# Fitting a minibinder to an ASCH domain, edit by edit

The surface this binder covers is a mostly helical patch with loops along its edge, where leucine and phenylalanine side chains lie among charged and polar neighbors. It belongs to an ASCH domain-containing protein from Burkholderiaceae, and the binder is an 87-residue minibinder.

Target sequence: MSQRKLPLLEQGSPVASVLVTVSAKLIAKILSGQKRVEFRKVWPRTEVREIWFCEKGRGGVVAAKAEVVETVVTDALDAWRRFGEASGVGEFEFFNYAGSRQQIYCVALTNAETIRDTFVRDLGVSRPPQNYTYIDP

Starting binder: NVEKEEFIVLALQYFLNAVRKRIKQEEREGADASDLKELIAAVRSAIAQLQKMYAKSKDPEVKAAIEELIEEMQKVLKKLQEMLAAL

Folding the sequences together gives this model.
């Protein structure tokens, strides 16, 4: 438990950028700074430096990006206690999503910015991802 | 094992408390049928999970906690159904 995932691969591992699909409401909260943590049940094992956000229901429009400060892996109760206020989601929504999972990825965000005139195809992606996909922006 | 079962029970208690808070919010701000239906489905799913855990658990203290939690969730489910029916 004390060992961080893949800390020994810093020199030999690429730092990943990923694309995810989220609602317009959550993108707005990311851009306003109200949402500073993204909770994920499924997440890359490699270090993620940057997340690009595809807006759900808009045919692959990419509306925002943010940098990743850190990723904490912990259980659902600890995740909510530590990061729930910054998540932009309500308590019911979180526990309905996360349940009793022992591993939730808590992805801390910074430097959120609007992305304009960009579609998932511009990032080499054929369609909005279900969970996440790697990109090389 | 018993530690995993205890964690799941605790997490479902947090879930139940979150549902209770949402019910109070719906009462204050005006109930929405879509929200109530989502809450009902989530509570039913939690009860089903607890029933499966009850059947599999071998620890009397865990089984007692599960039974109590099922009772509380059934009360909340009934309340939600009454709220939906009143719309």
């Amino acid at each position: 438990m004390s060992q961080r995932k893949l800390p020994l691969l810093e020199q030999g591992s690429p730092v990943a950028s990923v694309l995810v699909t989220v609602s317009a409401k959550l993108i707005a909260k990311i851009l306003s700074g109200q949402k500073r943590v993204e909770f994920r049940k499924v997440w890359p094992r490699t270090e993620v430096r940057e997340i690009w956000f595809c807006e759900k229901g808009r045919g692959g429009v990419v509306a925002a990006k943010a940098e990743v400060v850190e990723t904490v892996v912990t259980d659902a109760l600890d995740a909510w206690r530590r990061f729930g206020e910054a998540s932009g989601v309500g308590e019911f929504e979180f526990f309905n999503y996360a349940g009793s999972r022992q591993q939730i990825y808590c992805v801390a965000l910074t430097n959120a910015e609007t992305i304009r005139d960009t579609f998932v195809r511009d990032l080499g992606v054929s369609r909005p991802p279900q969970n996440y996909t790697y990109i090389d922006p | 094992n018993v530690e995993k079962e205890e964690f799941i029970v605790l997490a479902l208690q947090y879930f139940l408390n979150a549902v209770r808070k949402r019910i109070k919010q719906e009462e204050r701000e005006g109930a929405d049928a879509s929200d109530l239906k989502e809450l009902i489905a989530a509570v039913r799913s939690a009860i089903a999970q607890l029933q499966k855990m009850y059947a599999k658990s071998k620890d009397p203290e865990v089984k007692a906690a599960i039974e109590e939690l099922i009772e509380e969730m059934q009360k909340v489910l009934k309340k939600l159904q009454e709220m939906l029916a009143a719309l």

The structures and binding changes described here are a model's predictions, not experimental observations.

At the start, the binder's first helix runs along the target's Leu77, Ser100, Phe95 and Phe92 and forms salt bridges to Glu91 and Glu93. Its second helix also rests against Phe92. Every edit is to the binder, and each trial is compared with the current lead, the best design up to that point.

## 1. F7W and A42M

With F7W and A42M, the design is a much poorer predicted binder, and it docks differently. Phe7 lies against the target's Asp75, Leu77 and Ser100, whereas Trp7 meets Phe92, Glu93 and Asn96. Position 42 moves from Phe92 to the fringes of Leu77, Trp80 and Arg81. One or both larger side chains may not fit the original arrangement.

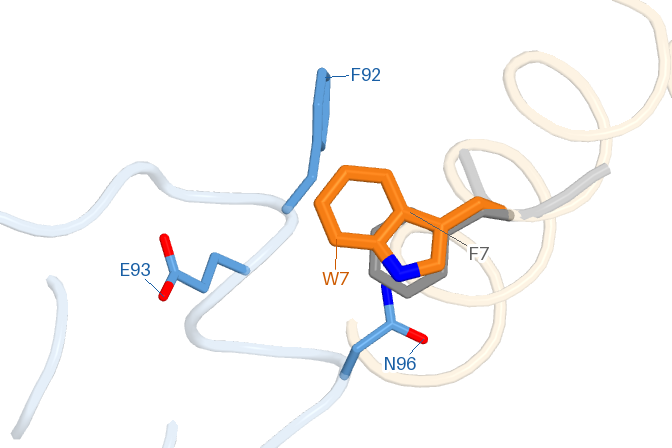
F7W near the target's Phe92, Glu93 and Asn96, with the old binder laid onto the new pose, the old side chain gray, the new one orange and target residues blue. Throughout, dashed lines are the polar contacts of just the one model drawn; a bond that most other predictions lack is treated as absent in the text.

## 2. K21H and A42S

K21H and A42S leave the score about level. His21 replaces a salt bridge to the target's Glu91 with a hydrogen bond and packing. Ser42 stays on Phe92, and its hydroxyl can now reach Asn96 for a hydrogen bond. The changes may offset each other or simply matter little, and the starting design remains the current lead.

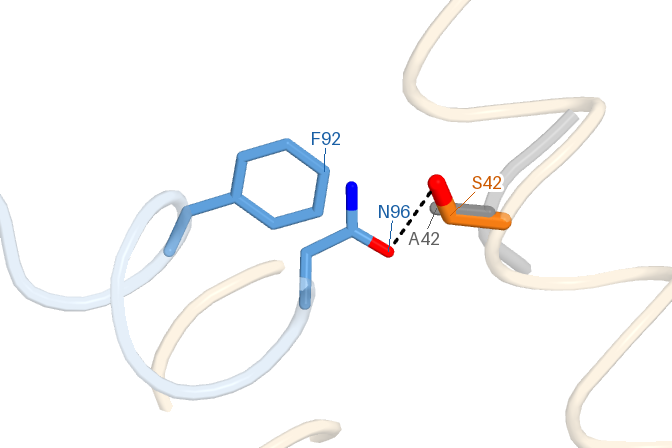
A42S beside the target's Phe92 and Asn96.

## 3. A11V and F15L

The pair A11V and F15L is favored by the calculation and is carried forward. Both first-helix positions keep their target partners: Leu77 and Ser100 for Val11, Phe92 and Phe95 for Leu15. The binder's Tyr14 also gains a hydrogen bond to the target's Arg81. Adding bulk at one position while trimming it a turn away may seat the helix better, though neither edit is tested alone.

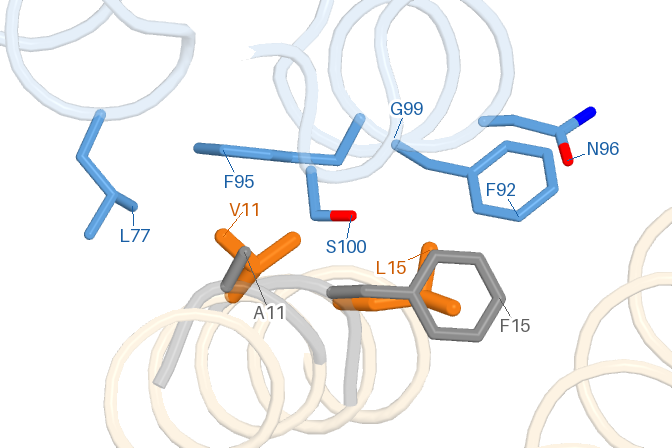
A11V and F15L among the target's Leu77, Phe92, Phe95 and Ser100.

## 4. A18L and E38A

A design carrying A18L and E38A is far less likely to bind, by the model, which cannot place it reliably. In the current lead, Ala18 sits against the target's Glu91 and Phe92, and Glu38 touches Phe92. Leucine may crowd the first site, or alanine may leave the second underfilled.

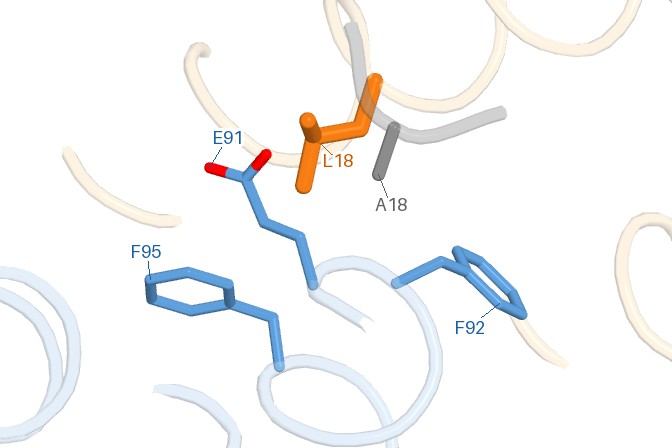
A18L with the target's Glu91, Phe92 and Phe95.

## 5. A18S and R22P

A18S with R22P is computed to be strongly unfavorable, and no dependable complex emerges. Serine adds a hydroxyl where Ala18 meets the target's Glu91 and Phe92. Proline cannot make Arg22's salt bridge to Glu93 and tends to disrupt helices, so either edit could be responsible.

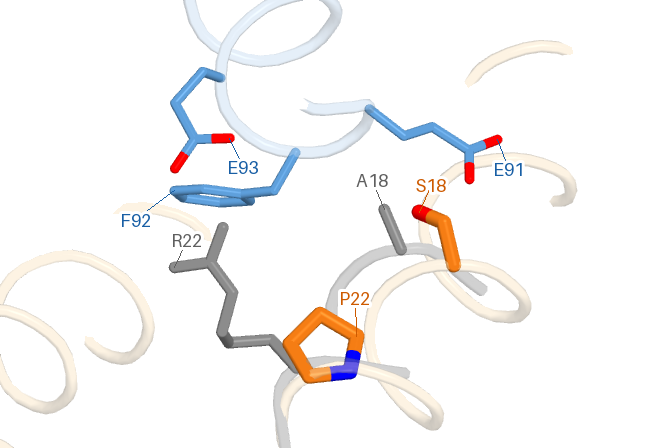
A18S and R22P laid onto the earlier pose, near the target's Glu91, Phe92 and Glu93.

## 6. K21R and L39A

The K21R and L39A variant is far inferior by the score. The contacts offer little explanation: Arg21 keeps the salt bridge to the target's Glu91, Ala39 still touches Phe92, and the binder's Arg22 now leans on that ring too. Shortening Leu39 might loosen the packing around Phe92 or between the binder's helices, but the arginine cannot be cleared of blame.

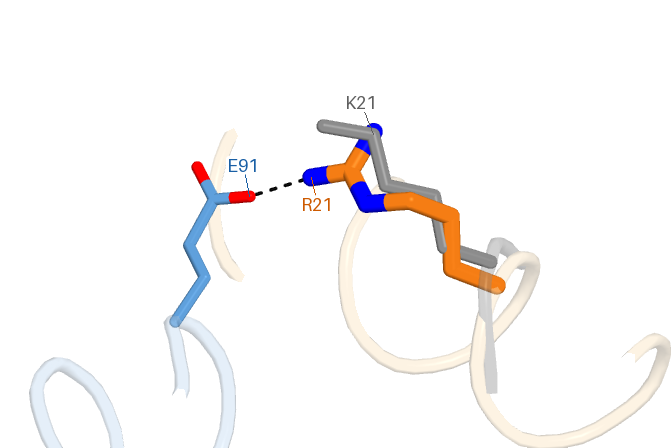
K21R facing the target's Glu91.

## 7. A18G

A18G alone gives a better predicted binder, which becomes the current lead. Without its methyl group, position 18 only grazes the target's Glu91 and Phe92, yet its neighbors gain contacts. Tyr14 reaches the target's Trp80, Leu15 meets Asn96, and Asn17 hydrogen-bonds to Glu91.

Glycine usually costs a helix some stability, but here it seems to let the two surfaces settle closer. That reading also fits the poor results with leucine and serine, although each came with a second edit.

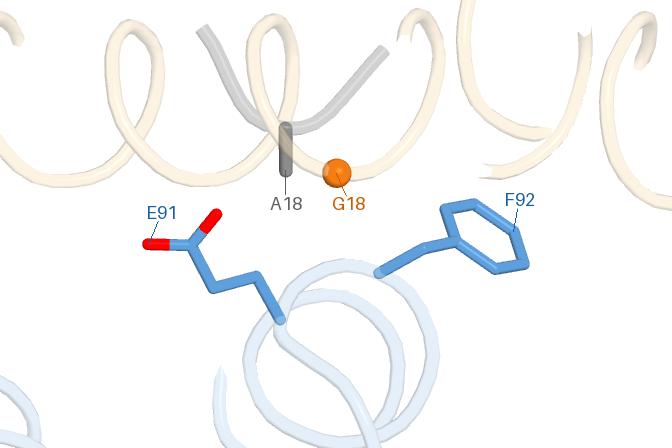
A18G opposite the target's Glu91 and Phe92.

## 8. L10E and Y14H

Together, L10E and Y14H are superior by the score and join the current lead. Glu10 lies on the target's Leu77 as leucine did, presumably using the nonpolar stem of its side chain. Tyr14 touches Leu77, Trp80 and Phe95 and hydrogen-bonds to Arg81, while the smaller His14 keeps Phe95 and hydrogen-bonds to Glu91 instead. A compact polar ring may suit this boundary between aromatic and acidic residues, but the gain belongs to the pair.

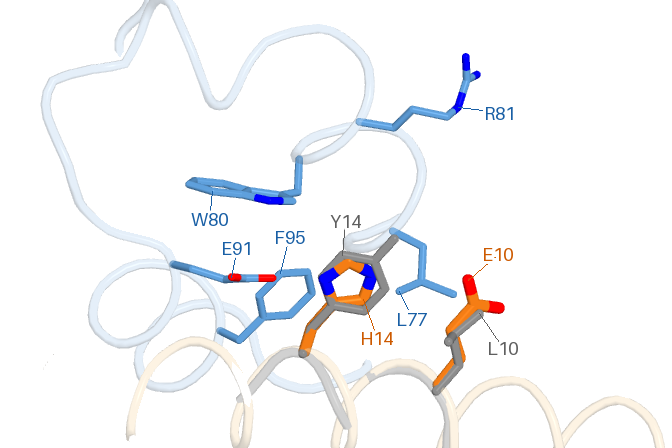
L10E and Y14H with the target's Leu77, Trp80, Arg81, Glu91 and Phe95.

## 9. E38L

E38L makes little difference to predicted binding and is not kept. Leucine rests on the target's Phe92 just as glutamate does, suggesting that this second-helix contact needs no charge and gains little from being more hydrophobic.

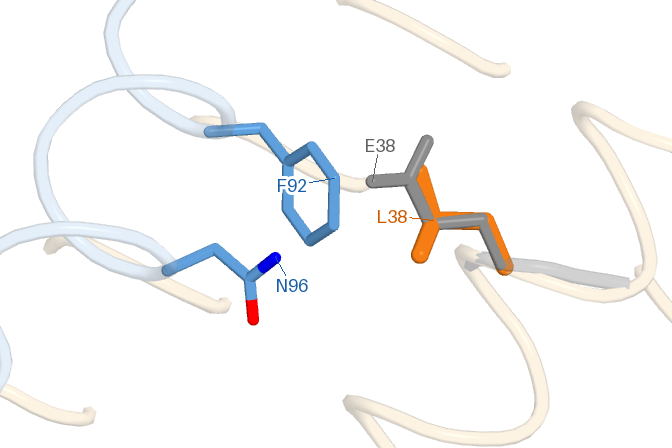
E38L near the target's Phe92 and Asn96.

## 10. L15Y and G18N

L15Y and G18N are heavily disfavored by the calculation, which finds no trustworthy binding arrangement. Leu15 normally nestles against the target's Phe92, Phe95 and Asn96, with Gly18 leaving room beside Glu91 and Phe92. Both edits add bulk and polarity to this close approach, so crowding is a plausible cause.

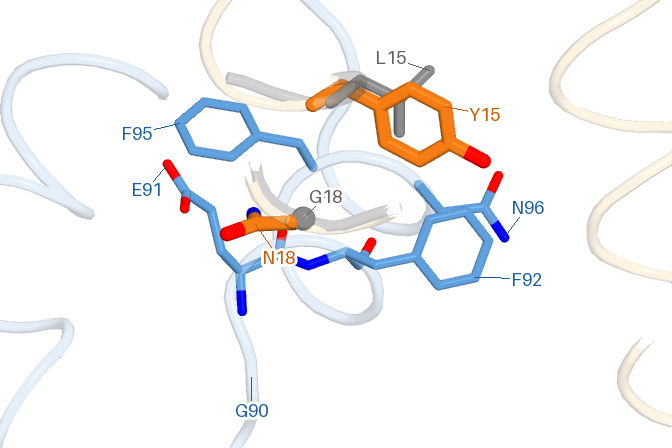
L15Y and G18N laid onto the earlier pose, by the target's Glu91, Phe92, Phe95 and Asn96.

## 11. F7Y and E38Q

With F7Y and E38Q, the design is about as likely to bind, by the model, and the current lead stands. Tyr7 keeps phenylalanine's target partners, adds Gln102, and hydrogen-bonds to the backbone of Ala76, Ser100 and Arg101. Gln38 stays on Phe92. The new bonds may only repay the cost of taking a hydroxyl out of water.

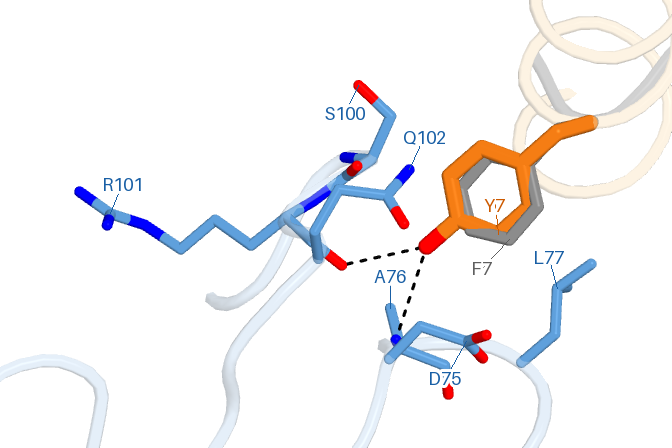
F7Y among the target's Asp75, Ala76, Leu77, Ser100, Arg101 and Gln102.

## 12. V19T and R22M

The calculation is largely indifferent to V19T and R22M. The more polar Thr19 has less contact with the target's Phe92 than valine does. Met22 holds on to that ring but loses the salt bridge to Glu93, while the binder's His14 adds packing against Glu91. The Glu93 bridge appears dispensable.

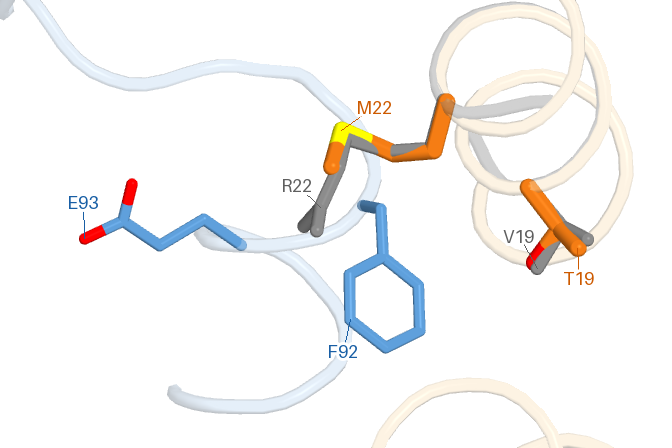
V19T and R22M beside the target's Phe92 and Glu93.

## 13. R22D and L39M

R22D and L39M yield a comparable predicted binder. The short, acidic Asp22 loses the bridge to the target's Glu93 and only brushes Phe92. Met39 takes over leucine's packing on Phe92, and the binder's Glu38 gains a hydrogen bond to Asn96. Since even a charge reversal is tolerated, the trouble in trial 5 probably goes beyond a missing salt bridge.

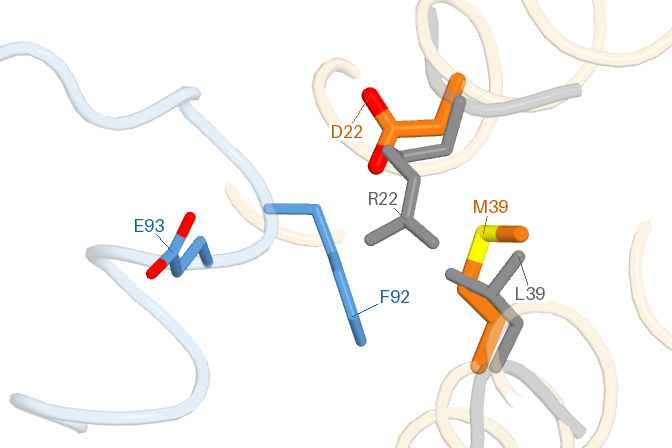
R22D and L39M with the target's Phe92 and Glu93.

## 14. E10K and R22K

The score hardly moves with E10K and R22K. Lys10 lies on the target's Leu77 despite its reversed charge, Lys22 preserves arginine's contacts with Phe92 and Glu93, and the binder's Phe7 picks up Gln102. At position 10, a carbon chain to rest on Leu77 seems to matter more than the charge at its tip.

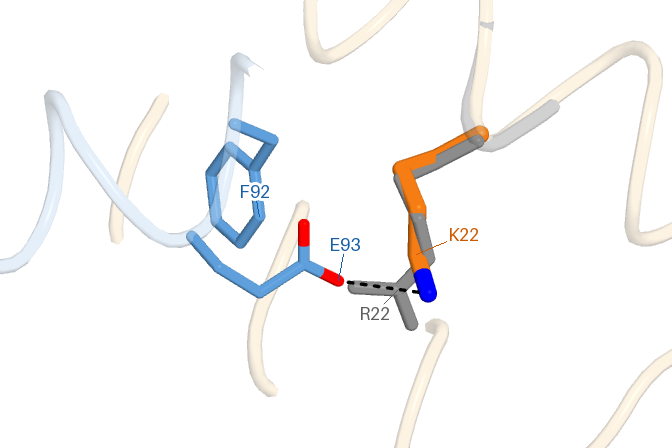
R22K next to the target's Phe92 and Glu93.

## 15. F7Y and E38R

Pairing F7Y with E38R is computed to be roughly neutral. Tyr7 again hydrogen-bonds to the target's backbone at Ala76, Ser100 and Arg101, while Arg38 makes only glancing contact with Phe92. Position 38 looks permissive, and once more tyrosine's extra bonds come with no net gain.

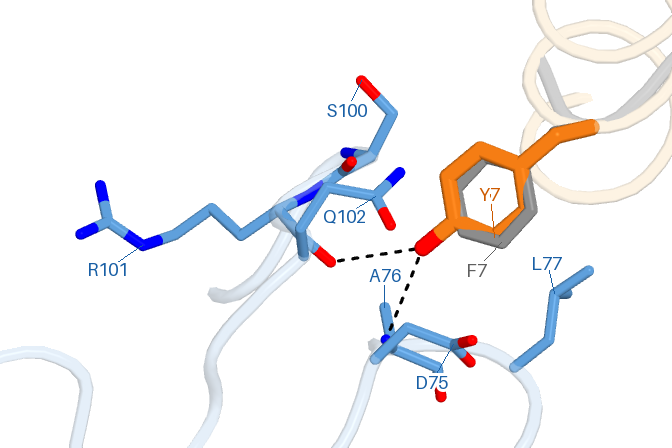
F7Y with the target's Asp75, Ala76, Leu77, Ser100, Arg101 and Gln102.

## 16. N17A and K21F

N17A and K21F score on a par with the current lead. Ala17 loses asparagine's hydrogen bond to the target's Glu91, and Phe21 gives up the salt bridge without finding a stable partner. Neither link seems essential, perhaps because the binder's His14 is still available to Glu91.

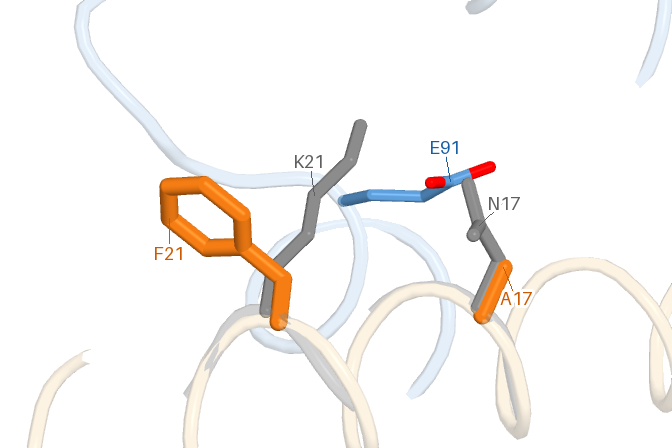
N17A and K21F near the target's Glu91.

## 17. F7I and H14M

F7I and H14M make a poorer predicted binder. Ile7 loses the target's Asp75 and scarcely reaches Leu77 and Ser100. Met14 lies against Glu91 and Phe95 but lacks histidine's hydrogen bond, and the binder's Asn17 lets go of Glu91 too. The cause could be the missing ring at position 7, the thinner bonding to Glu91, or both.

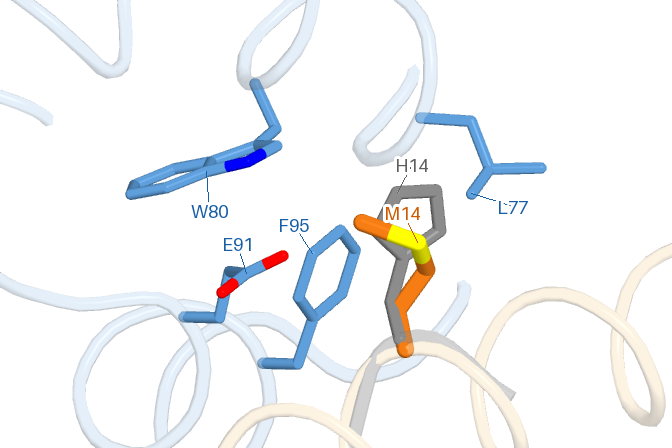
H14M among the target's Leu77, Trp80, Glu91 and Phe95.

## What this target wants from a binder

The best design comes from trial 8 and carries L10E, A11V, Y14H, F15L and A18G. It is a far better predicted binder than the start, and its interface is modelled with confidence.

Final binder: NVEKEEFIVEVLQHLLNGVRKRIKQEEREGADASDLKELIAAVRSAIAQLQKMYAKSKDPEVKAAIEELIEEMQKVLKKLQEMLAAL

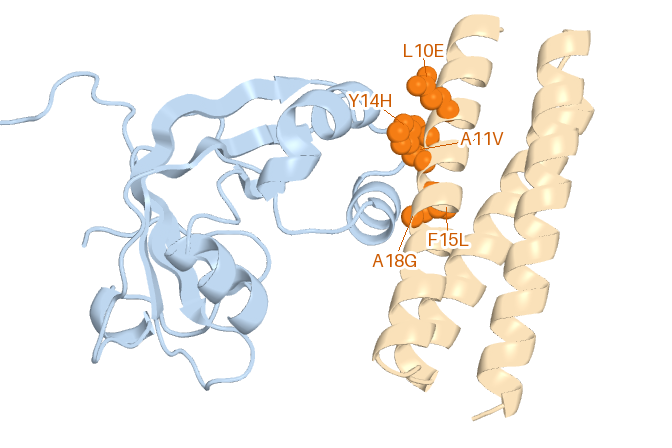
The whole final complex, with the target pale blue, the binder pale orange and side chains that differ from the start as orange spheres.

The predictions favor a first helix that sits close to the target. Glycine at binder position 18, opposite the target's Glu91 and Phe92, is the one edit that helps on its own. Around it, they favor modest hydrophobic side chains, with Val11 on the target's Leu77, Phe95, Gly99 and Ser100, and Leu15 on Phe92, Phe95 and Asn96. A polar ring, His14, links Phe95 and Glu91, while phenylalanine or tyrosine suits position 7 beside Asp75, Leu77 and Ser100.

On the second helix, the calculation accepts leucine or methionine at 39 and a small residue at 42, all against the target's Phe92. Binder positions 10, 17, 19, 21, 22 and 38 allow some variety, and neither salt bridge appears necessary.

The predictions argue against added bulk at 15, 18 or 42, tryptophan or isoleucine at 7, methionine at 14, proline at 22 and alanine at 39. Each of those warnings comes from paired edits, so the individual blame remains uncertain.